Side-chain replacements in a minibinder against a ClbS/DfsB family protein

The target was a ClbS/DfsB family four-helix bundle protein from Ktedonobacteria.

Target sequence: MPSEQHFSRQELLAALEQGWKHYLPQVTKLSEEEQMRFAQEQGYPRVQDLLVHIFTWWERSMQRTSWLLSNPPLPPAQDHPLFGKSIDEWNAEAIAHYQHWTQADVEAKFATTLETLESFLKDLPETALDQERIQFWMCVETMDHYEEHRPPNELLPM

Starting minibinder sequence: MSELEKKGEEYIEKYKNVDLDNEEFREKAKKELSKIDPDIVYDMLEIVKNMEDEEAKKLVKKLIGLAISSYYGKRFRDFFSKKIDEILS

Computed backbone of the complex, before any changes:
Amino acid sequence: MPSEQHFSRQELLAALEQGWKHYLPQVTKLSEEEQMRFAQEQGYPRVQDLLVHIFTWWERSMQRTSWLLSNPPLPPAQDHPLFGKSIDEWNAEAIAHYQHWTQADVEAKFATTLETLESFLKDLPETALDQERIQFWMCVETMDHYEEHRPPNELLPM
Amino acid sequence: MSELEKKGEEYIEKYKNVDLDNEEFREKAKKELSKIDPDIVYDMLEIVKNMEDEEAKKLVKKLIGLAISSYYGKRFRDFFSKKIDEILS
């Protein structure tokens, strides 16, 4: 059988360094009109709505990973941090929660949450990444979710 | 019995006599099942893997398949498709 790709902690941190750690500076270099267009092309009325979507997913995935690390393989559903919520419900609630925040406050939260995610990965035991669910969510957040929202290269000088 | 096992039994009871080959009933079921968090779906797949009631197992596999069909993104689809294949073996 073909082997499934496994990403080490070092590889996940490298993905973060090459992607998310450059995201906010690249977006904030855009004019206000360019930022609005960038967000609206992805279905978000404002750039801060897009940023909230991104960092709340980081928070959710850190919560899931902590839960997986602290619970037995088949934990009771009532202990699941997001029990009873659909993806769509959670996304809407995240946007609503930060609706009144200024863009500057959202940007600050994005930056501190990214620092938290980096620290979370640095503290994550390598053996935790042998768990397929932890591997899955950390790969999603560091690589797939970044690719989904990557700023256009033509608007963001490298 | 865990809350997850209770939830699974509720879905079995709700859908055991529903004709999921009928498009209208299938789409209604899909809409309801898409509300389930993917981590809960994963946990359900692990429980289904060890079920002894083959008819209930078949039904839960079909219901989970409907839930997964709403998932966005290749990594999501590949991950859960692999899990479904594992419960078939």

All structures and changes in binding described here were computed by a model that assessed predicted interfaces; none was measured.

1. The first variant combined K35R, I40T, F76V and K83M. In the starting design, the initial reference, K35 shared a backbone hydrogen bond with target S86, I40 touched target H80 and F83, F76 lay against target F136, W137 and V140, and K83 formed a salt bridge with target E132. The set was predicted to be neutral and was not kept. The binder shifted, V76 lost W137 and M83 made no stable contact, while T40 hydrogen-bonded to the target Q78 backbone. Gains and losses may have cancelled.

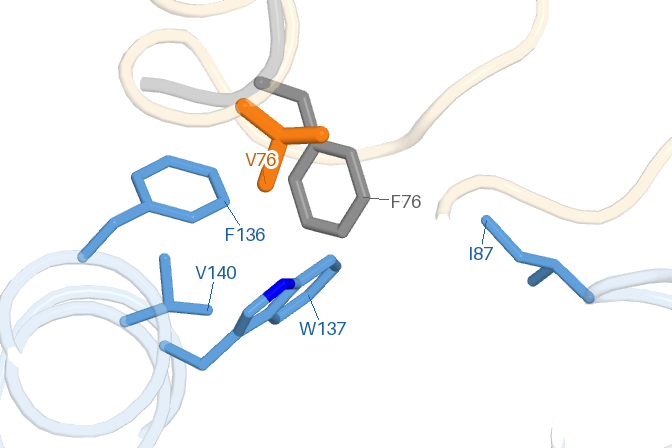
F76V beside target F136, W137 and V140, with the old side chain gray, the new one orange and target residues blue. Throughout, dashed lines are the polar contacts of just the one model drawn; only those that persist from model to model count as bonds in the text.

2. Y42Q and K82R replaced a tyrosine that hydrogen-bonded to target E132 and rested against E132 and R133, and a lysine that grazed target E4. The modelled interface deteriorated sharply. No reliable pose emerged, so new contacts could not be assigned. Loss of the aromatic ring was a plausible cause, although Y42Q was not tested alone.

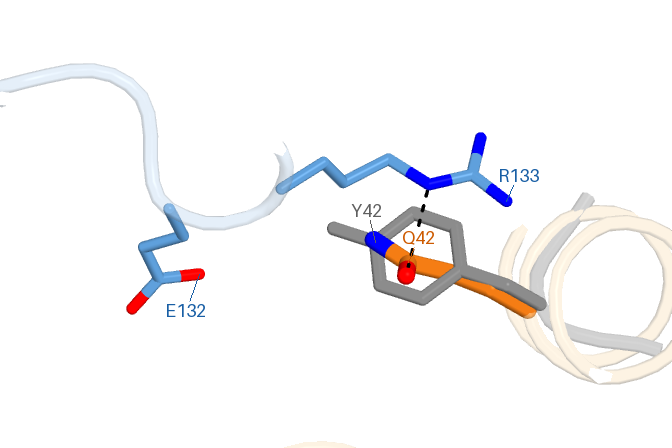
Y42Q with target E132 and R133.

3. K35R alone altered the loop residue whose backbone bonded to that of target S86. The modelled interface improved, and this variant became the reference. R35 made its backbone bond with target I87 instead, contacted I87 and D88, and formed a salt bridge with D88. Its long side chain and broad guanidinium group probably reached the carboxylate more readily than lysine could.

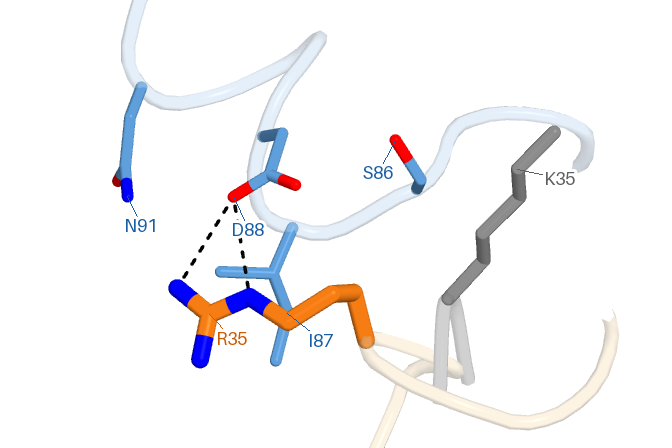
K35R near target S86, I87 and D88, with the old binder superimposed on the new pose.

4. R35E, Y42Q, R75W and K82F were introduced together. R35 had paired with target D88 and Y42 with target E132; R75 had lain across target F136, C139 and V140 while bridging to D144, and K82 had no persistent partner. The combination was predicted to be severely damaging and could not be placed with confidence. Removing two arginines from acidic partners, and putting a like charge near D88, may have contributed.

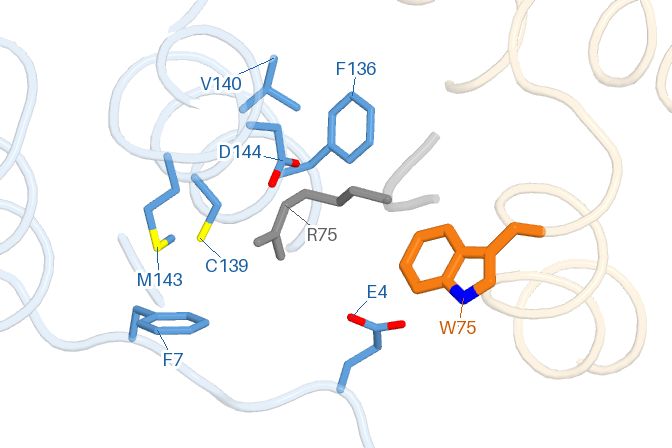
R75W near target F136, C139, V140 and D144, with the variant superimposed on the earlier pose.

5. The next variant carried E3D, P38A, F76I and K82L. E3 had touched target F83, P38 target I87 and W137, and F76 target F136, W137 and V140, whereas K82 had been free. It was far inferior by the score. In a shifted pose, A38 lost I87 and I76 lost W137, while D3 met target A77 and L82 target S3. The smaller side chains at 38 and 76 possibly fitted the hydrophobic surface less well.

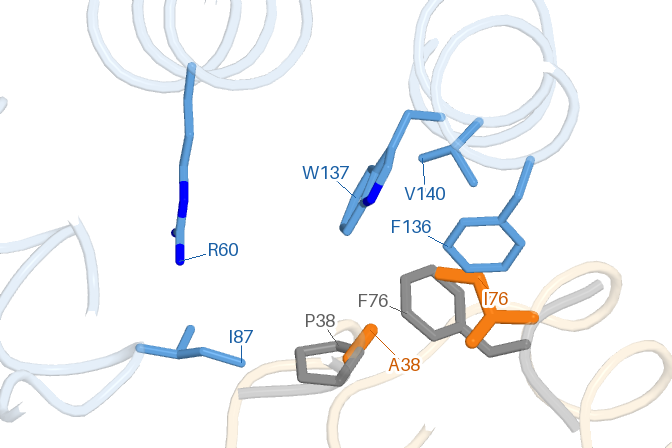
F76I and P38A with target I87, F136, W137 and V140.

6. D39M replaced an aspartate in binder helix 3 that formed salt bridges with target R64 and R133. It was predicted to be strongly deleterious, and the binder's placement became uncertain. In this background, the charge pairs probably helped to position the helix, a role that uncharged methionine could not fill.

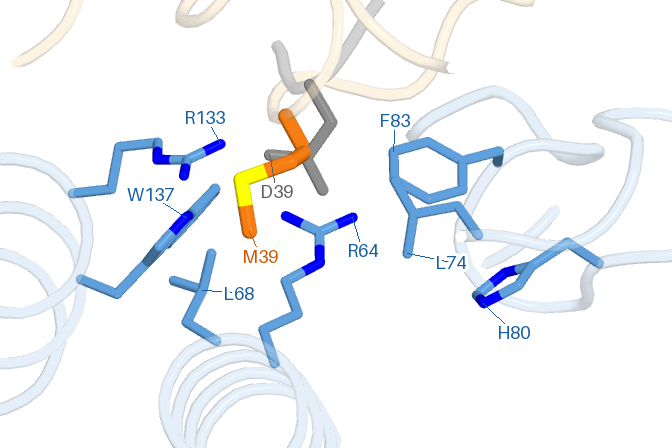
D39M with target R64, R133 and W137.

7. E3K and Y72K changed a helix 1 glutamate that touched target F83 and a loop tyrosine with no lasting contact in the reference. The pair was predicted to be beneficial and was carried forward. K3 lay against target D79 and hydrogen-bonded to it through its own backbone, K72 remained unengaged, and binder D37 and I40 gained contacts with target G84. A positive charge may have suited the neighbourhood of D79, but neither replacement was isolated.

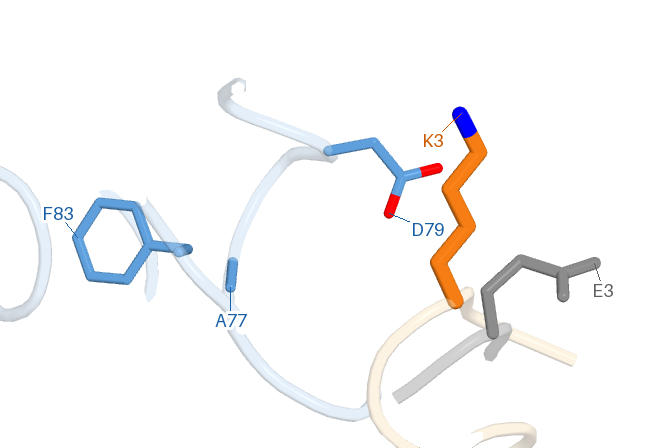
E3K with target A77, D79 and F83.

8. R35W, P38T, F76G and F79I altered the partner of target D88, the proline against target I87 and W137, and two helix 5 phenylalanines that shared target F136. The modelled interface deteriorated greatly. The binder moved, with W35 lying along target F83 to S86 without a salt bridge. T38 and I79 touched F136, but G76 scarcely reached it. Lost charge pairing, reduced aromatic packing and glycine's poor helix propensity were all possible causes.

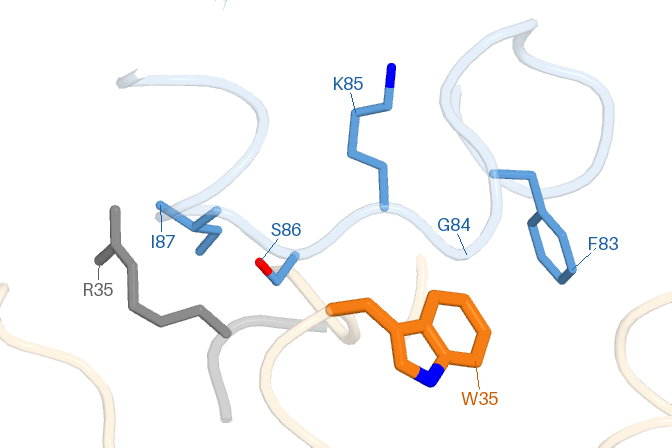
R35W beside target F83 to I87, with the old binder superimposed on the new pose.

9. P38L, D39S, Y42E and F79L were applied together. P38 had contacted target I87 and W137, D39 target R64 and R133, Y42 target E132 and R133, and F79 target E132 and F136. By the score, the variant was much inferior to the reference. No dependable pose was obtained. Repulsion between binder E42 and target E132 may have compounded the loss of the D39 salt bridges.

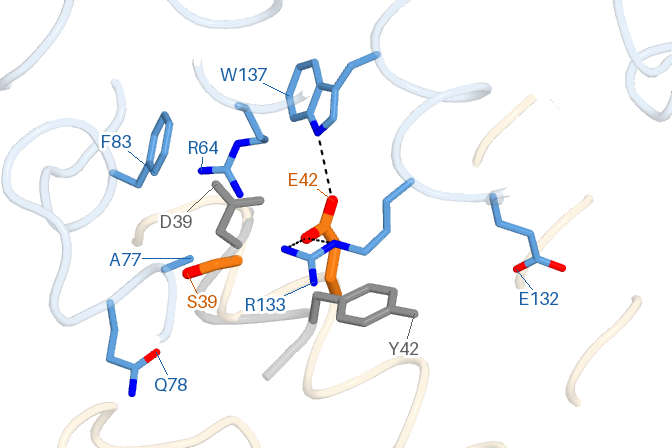
Y42E and D39S with target R64, E132 and R133.

10. D39A reduced the aspartate that bridged target R64 and R133 to a methyl side chain. This replacement was predicted to be highly damaging and left the binding mode unresolved. Since small alanine fared like methionine, the missing carboxylate was a likelier explanation than bulk in this background.

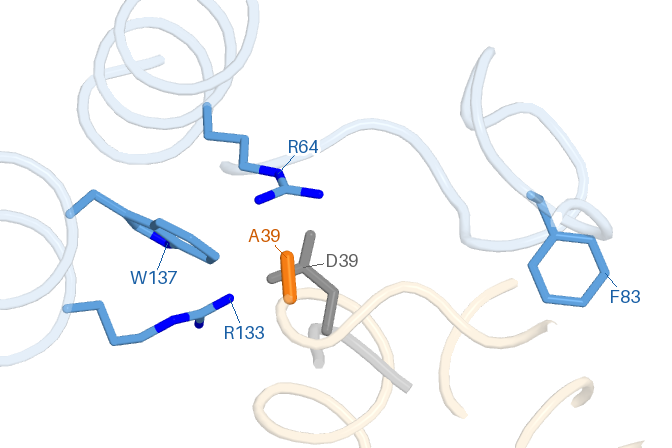
D39A with target R64, F83, R133 and W137.

11. E5K, G8A and E9L, at helix 1 positions without stable target contacts, were combined with D39A, which again removed the partner of target R64 and R133. The variant was superior by the score and became the reference. A39 only brushed the arginines, and the other new residues stayed off the target. However, binder K3 gained packing against target Q78 and binder L4 against target P76, while binder D37 exchanged target R60 for R64. The helix 1 replacements may have stabilised or repositioned that helix, with D37 assuming part of the role of D39. The effect of D39A evidently depended on its context.

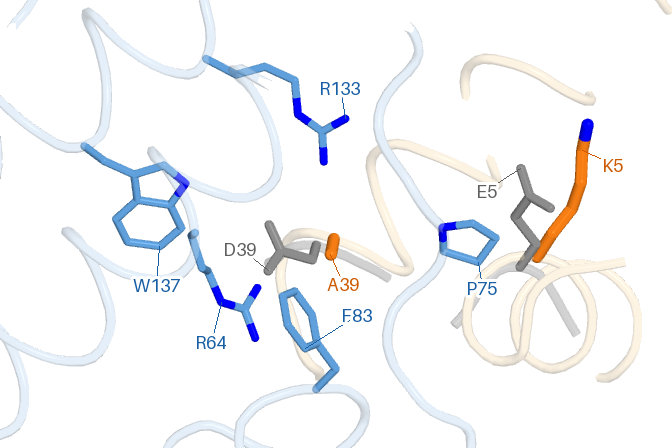
D39A and E5K with target R64, P75 and R133.

12. K3F and S34E replaced the lysine that lay against target Q78 and bonded to its backbone, and a loop serine at the edge of target S86. The pair was predicted to be strongly deleterious. F3 settled against target A77 and F83, E34 found no regular partner, and binder L4 lost target P76. Phenylalanine's inability to donate a side-chain hydrogen bond may have mattered, although S34E could also have contributed.

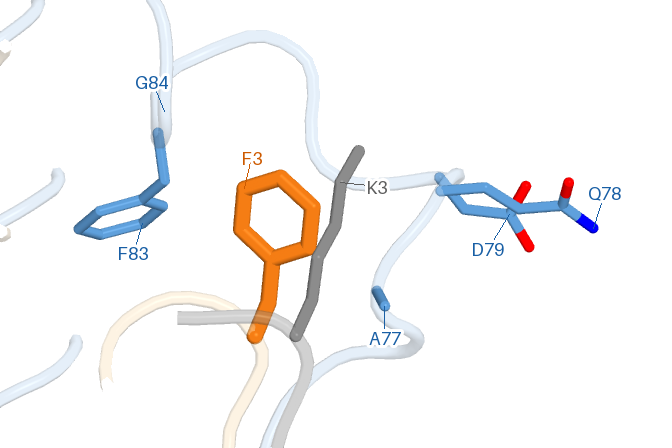
K3F with target A77, Q78 and F83.

13. L4I exchanged a leucine in contact with target W67, P76 and F83 for its β-branched isomer. It was predicted to be tolerated but offered no clear gain, so L4 was retained. I4 kept only F83, suggesting that the other contacts contributed little.

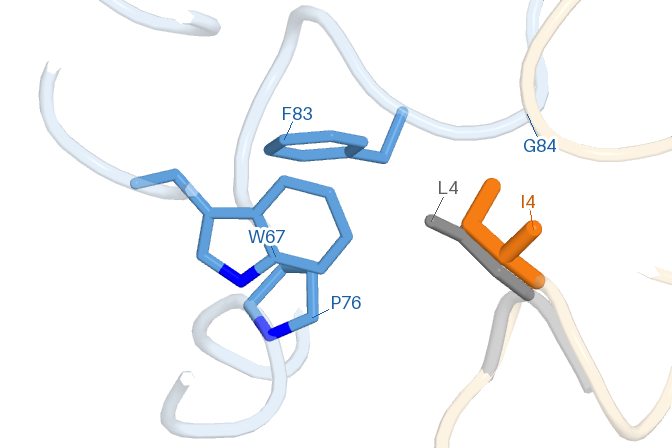
L4I with target W67, P76 and F83.

14. R35Y, D37Y, I40Y and K74E followed. R35 had paired with target D88, D37 had bridged to target R64 and bonded to the G84 backbone, I40 had skimmed target G84, and K74 had lacked a consistent contact. The modelled interface deteriorated severely, leaving no trustworthy pose. Tyrosine could reproduce neither salt bridge, which probably unsettled the binder loop.

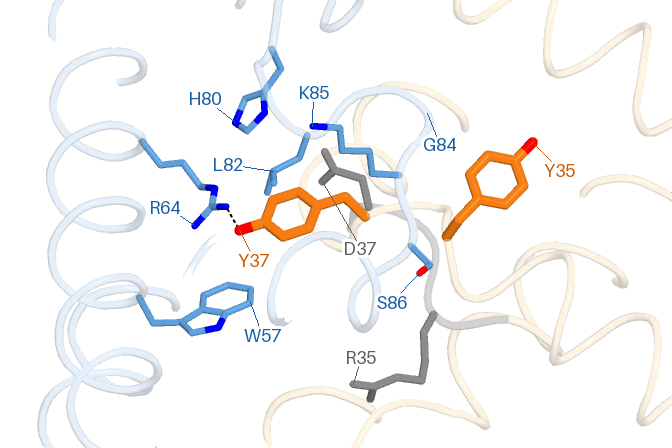
D37Y and R35Y with target R64, G84, K85 and S86.

15. Y71A and F76L removed one ring that rested on target I87 and another that spanned target F136, W137 and V140. Together they were predicted to be very damaging. A71 lost its contact, L76 retained only F136, and the hydrogen bond from binder Y42 to target E132 disappeared. Reduced hydrophobic coverage was a likely reason, though it could not be apportioned between the replacements.

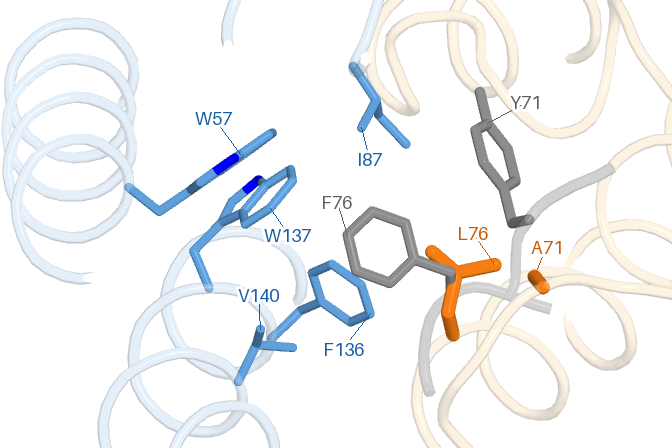
F76L and Y71A with target I87, F136, W137 and V140.

16. K3E, L4K, D37T and D78H were combined. K3 had engaged target Q78, L4 target W67, P76 and F83, and D37 target R64 and G84; D78 had only approached target S3. The variant was far inferior by the score, and its orientation was uncertain. Placing a charge in the nonpolar site of L4 and removing the D37 carboxylate were both plausible causes.

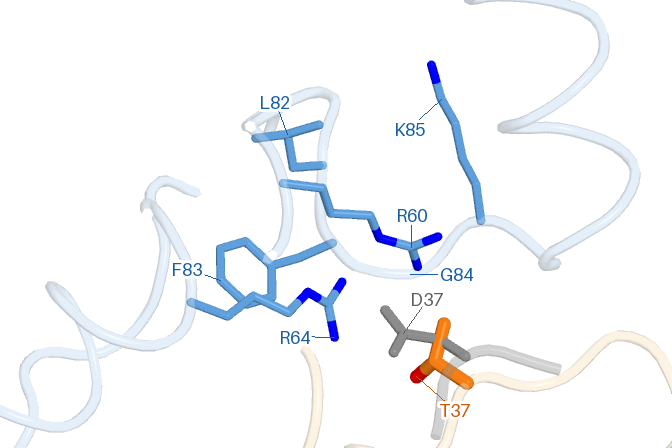
D37T near target R60, R64 and G84, with the variant superimposed on the earlier pose.

17. R35K and A39D restored two starting residues, where R35 had engaged target I87 and D88 and A39 had lightly touched target R64 and R133. The modelled interface deteriorated substantially. K35 kept the backbone bond to I87 but lost the packing and salt bridge, and binder Y71 also lost target I87, although D39 regained both salt bridges. The result agreed with the preference for arginine in variant 3, without excluding a cost from A39D.

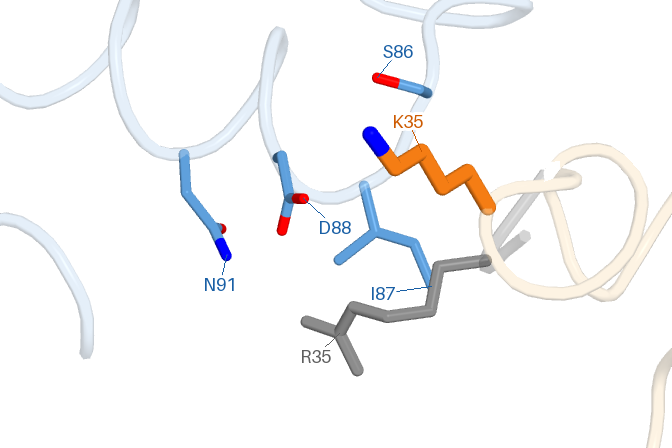
R35K with target S86, I87 and D88.

The best design was variant 11, which carried E3K, E5K, G8A, E9L, K35R, D39A and Y72K. It was far superior to the starting design by the score, and its interface was predicted with confidence.

Final sequence: MSKLKKKALEYIEKYKNVDLDNEEFREKAKKELSRIDPAIVYDMLEIVKNMEDEEAKKLVKKLIGLAISSYKGKRFRDFFSKKIDEILS

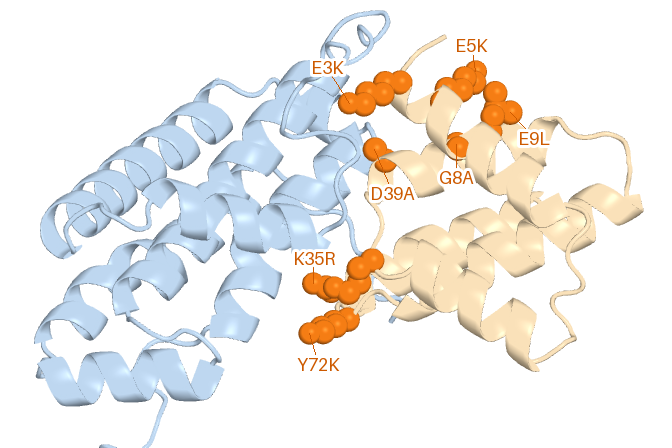
The final complex, with the target pale blue, the binder pale orange and side chains that differ from the start as orange spheres.

Overall, the predictions favored a hydrophobic centre bordered by complementary charges. Binder P38, Y71, F76 and F79 covered target I87, F136, W137 and V140, and rings appeared to suit these positions, although they were changed only in combinations and one containing F76V was neutral. The clearest single gain came from arginine at binder position 35, facing target D88. The favored design also kept an acid at 37 for target R64, arginine at 75 for target D144, and tyrosine at 42 and lysine at 83 for target E132. In helix 1, it had lysine at 3 beside target Q78 and accepted leucine or isoleucine at 4 against target F83. The predictions argued against shrinking the interface aromatics or stripping the charges from positions 35, 37 and 75. Aspartate at 39 was conditional: its removal alone was predicted to be highly damaging, and alanine was favored there only alongside E5K, G8A and E9L.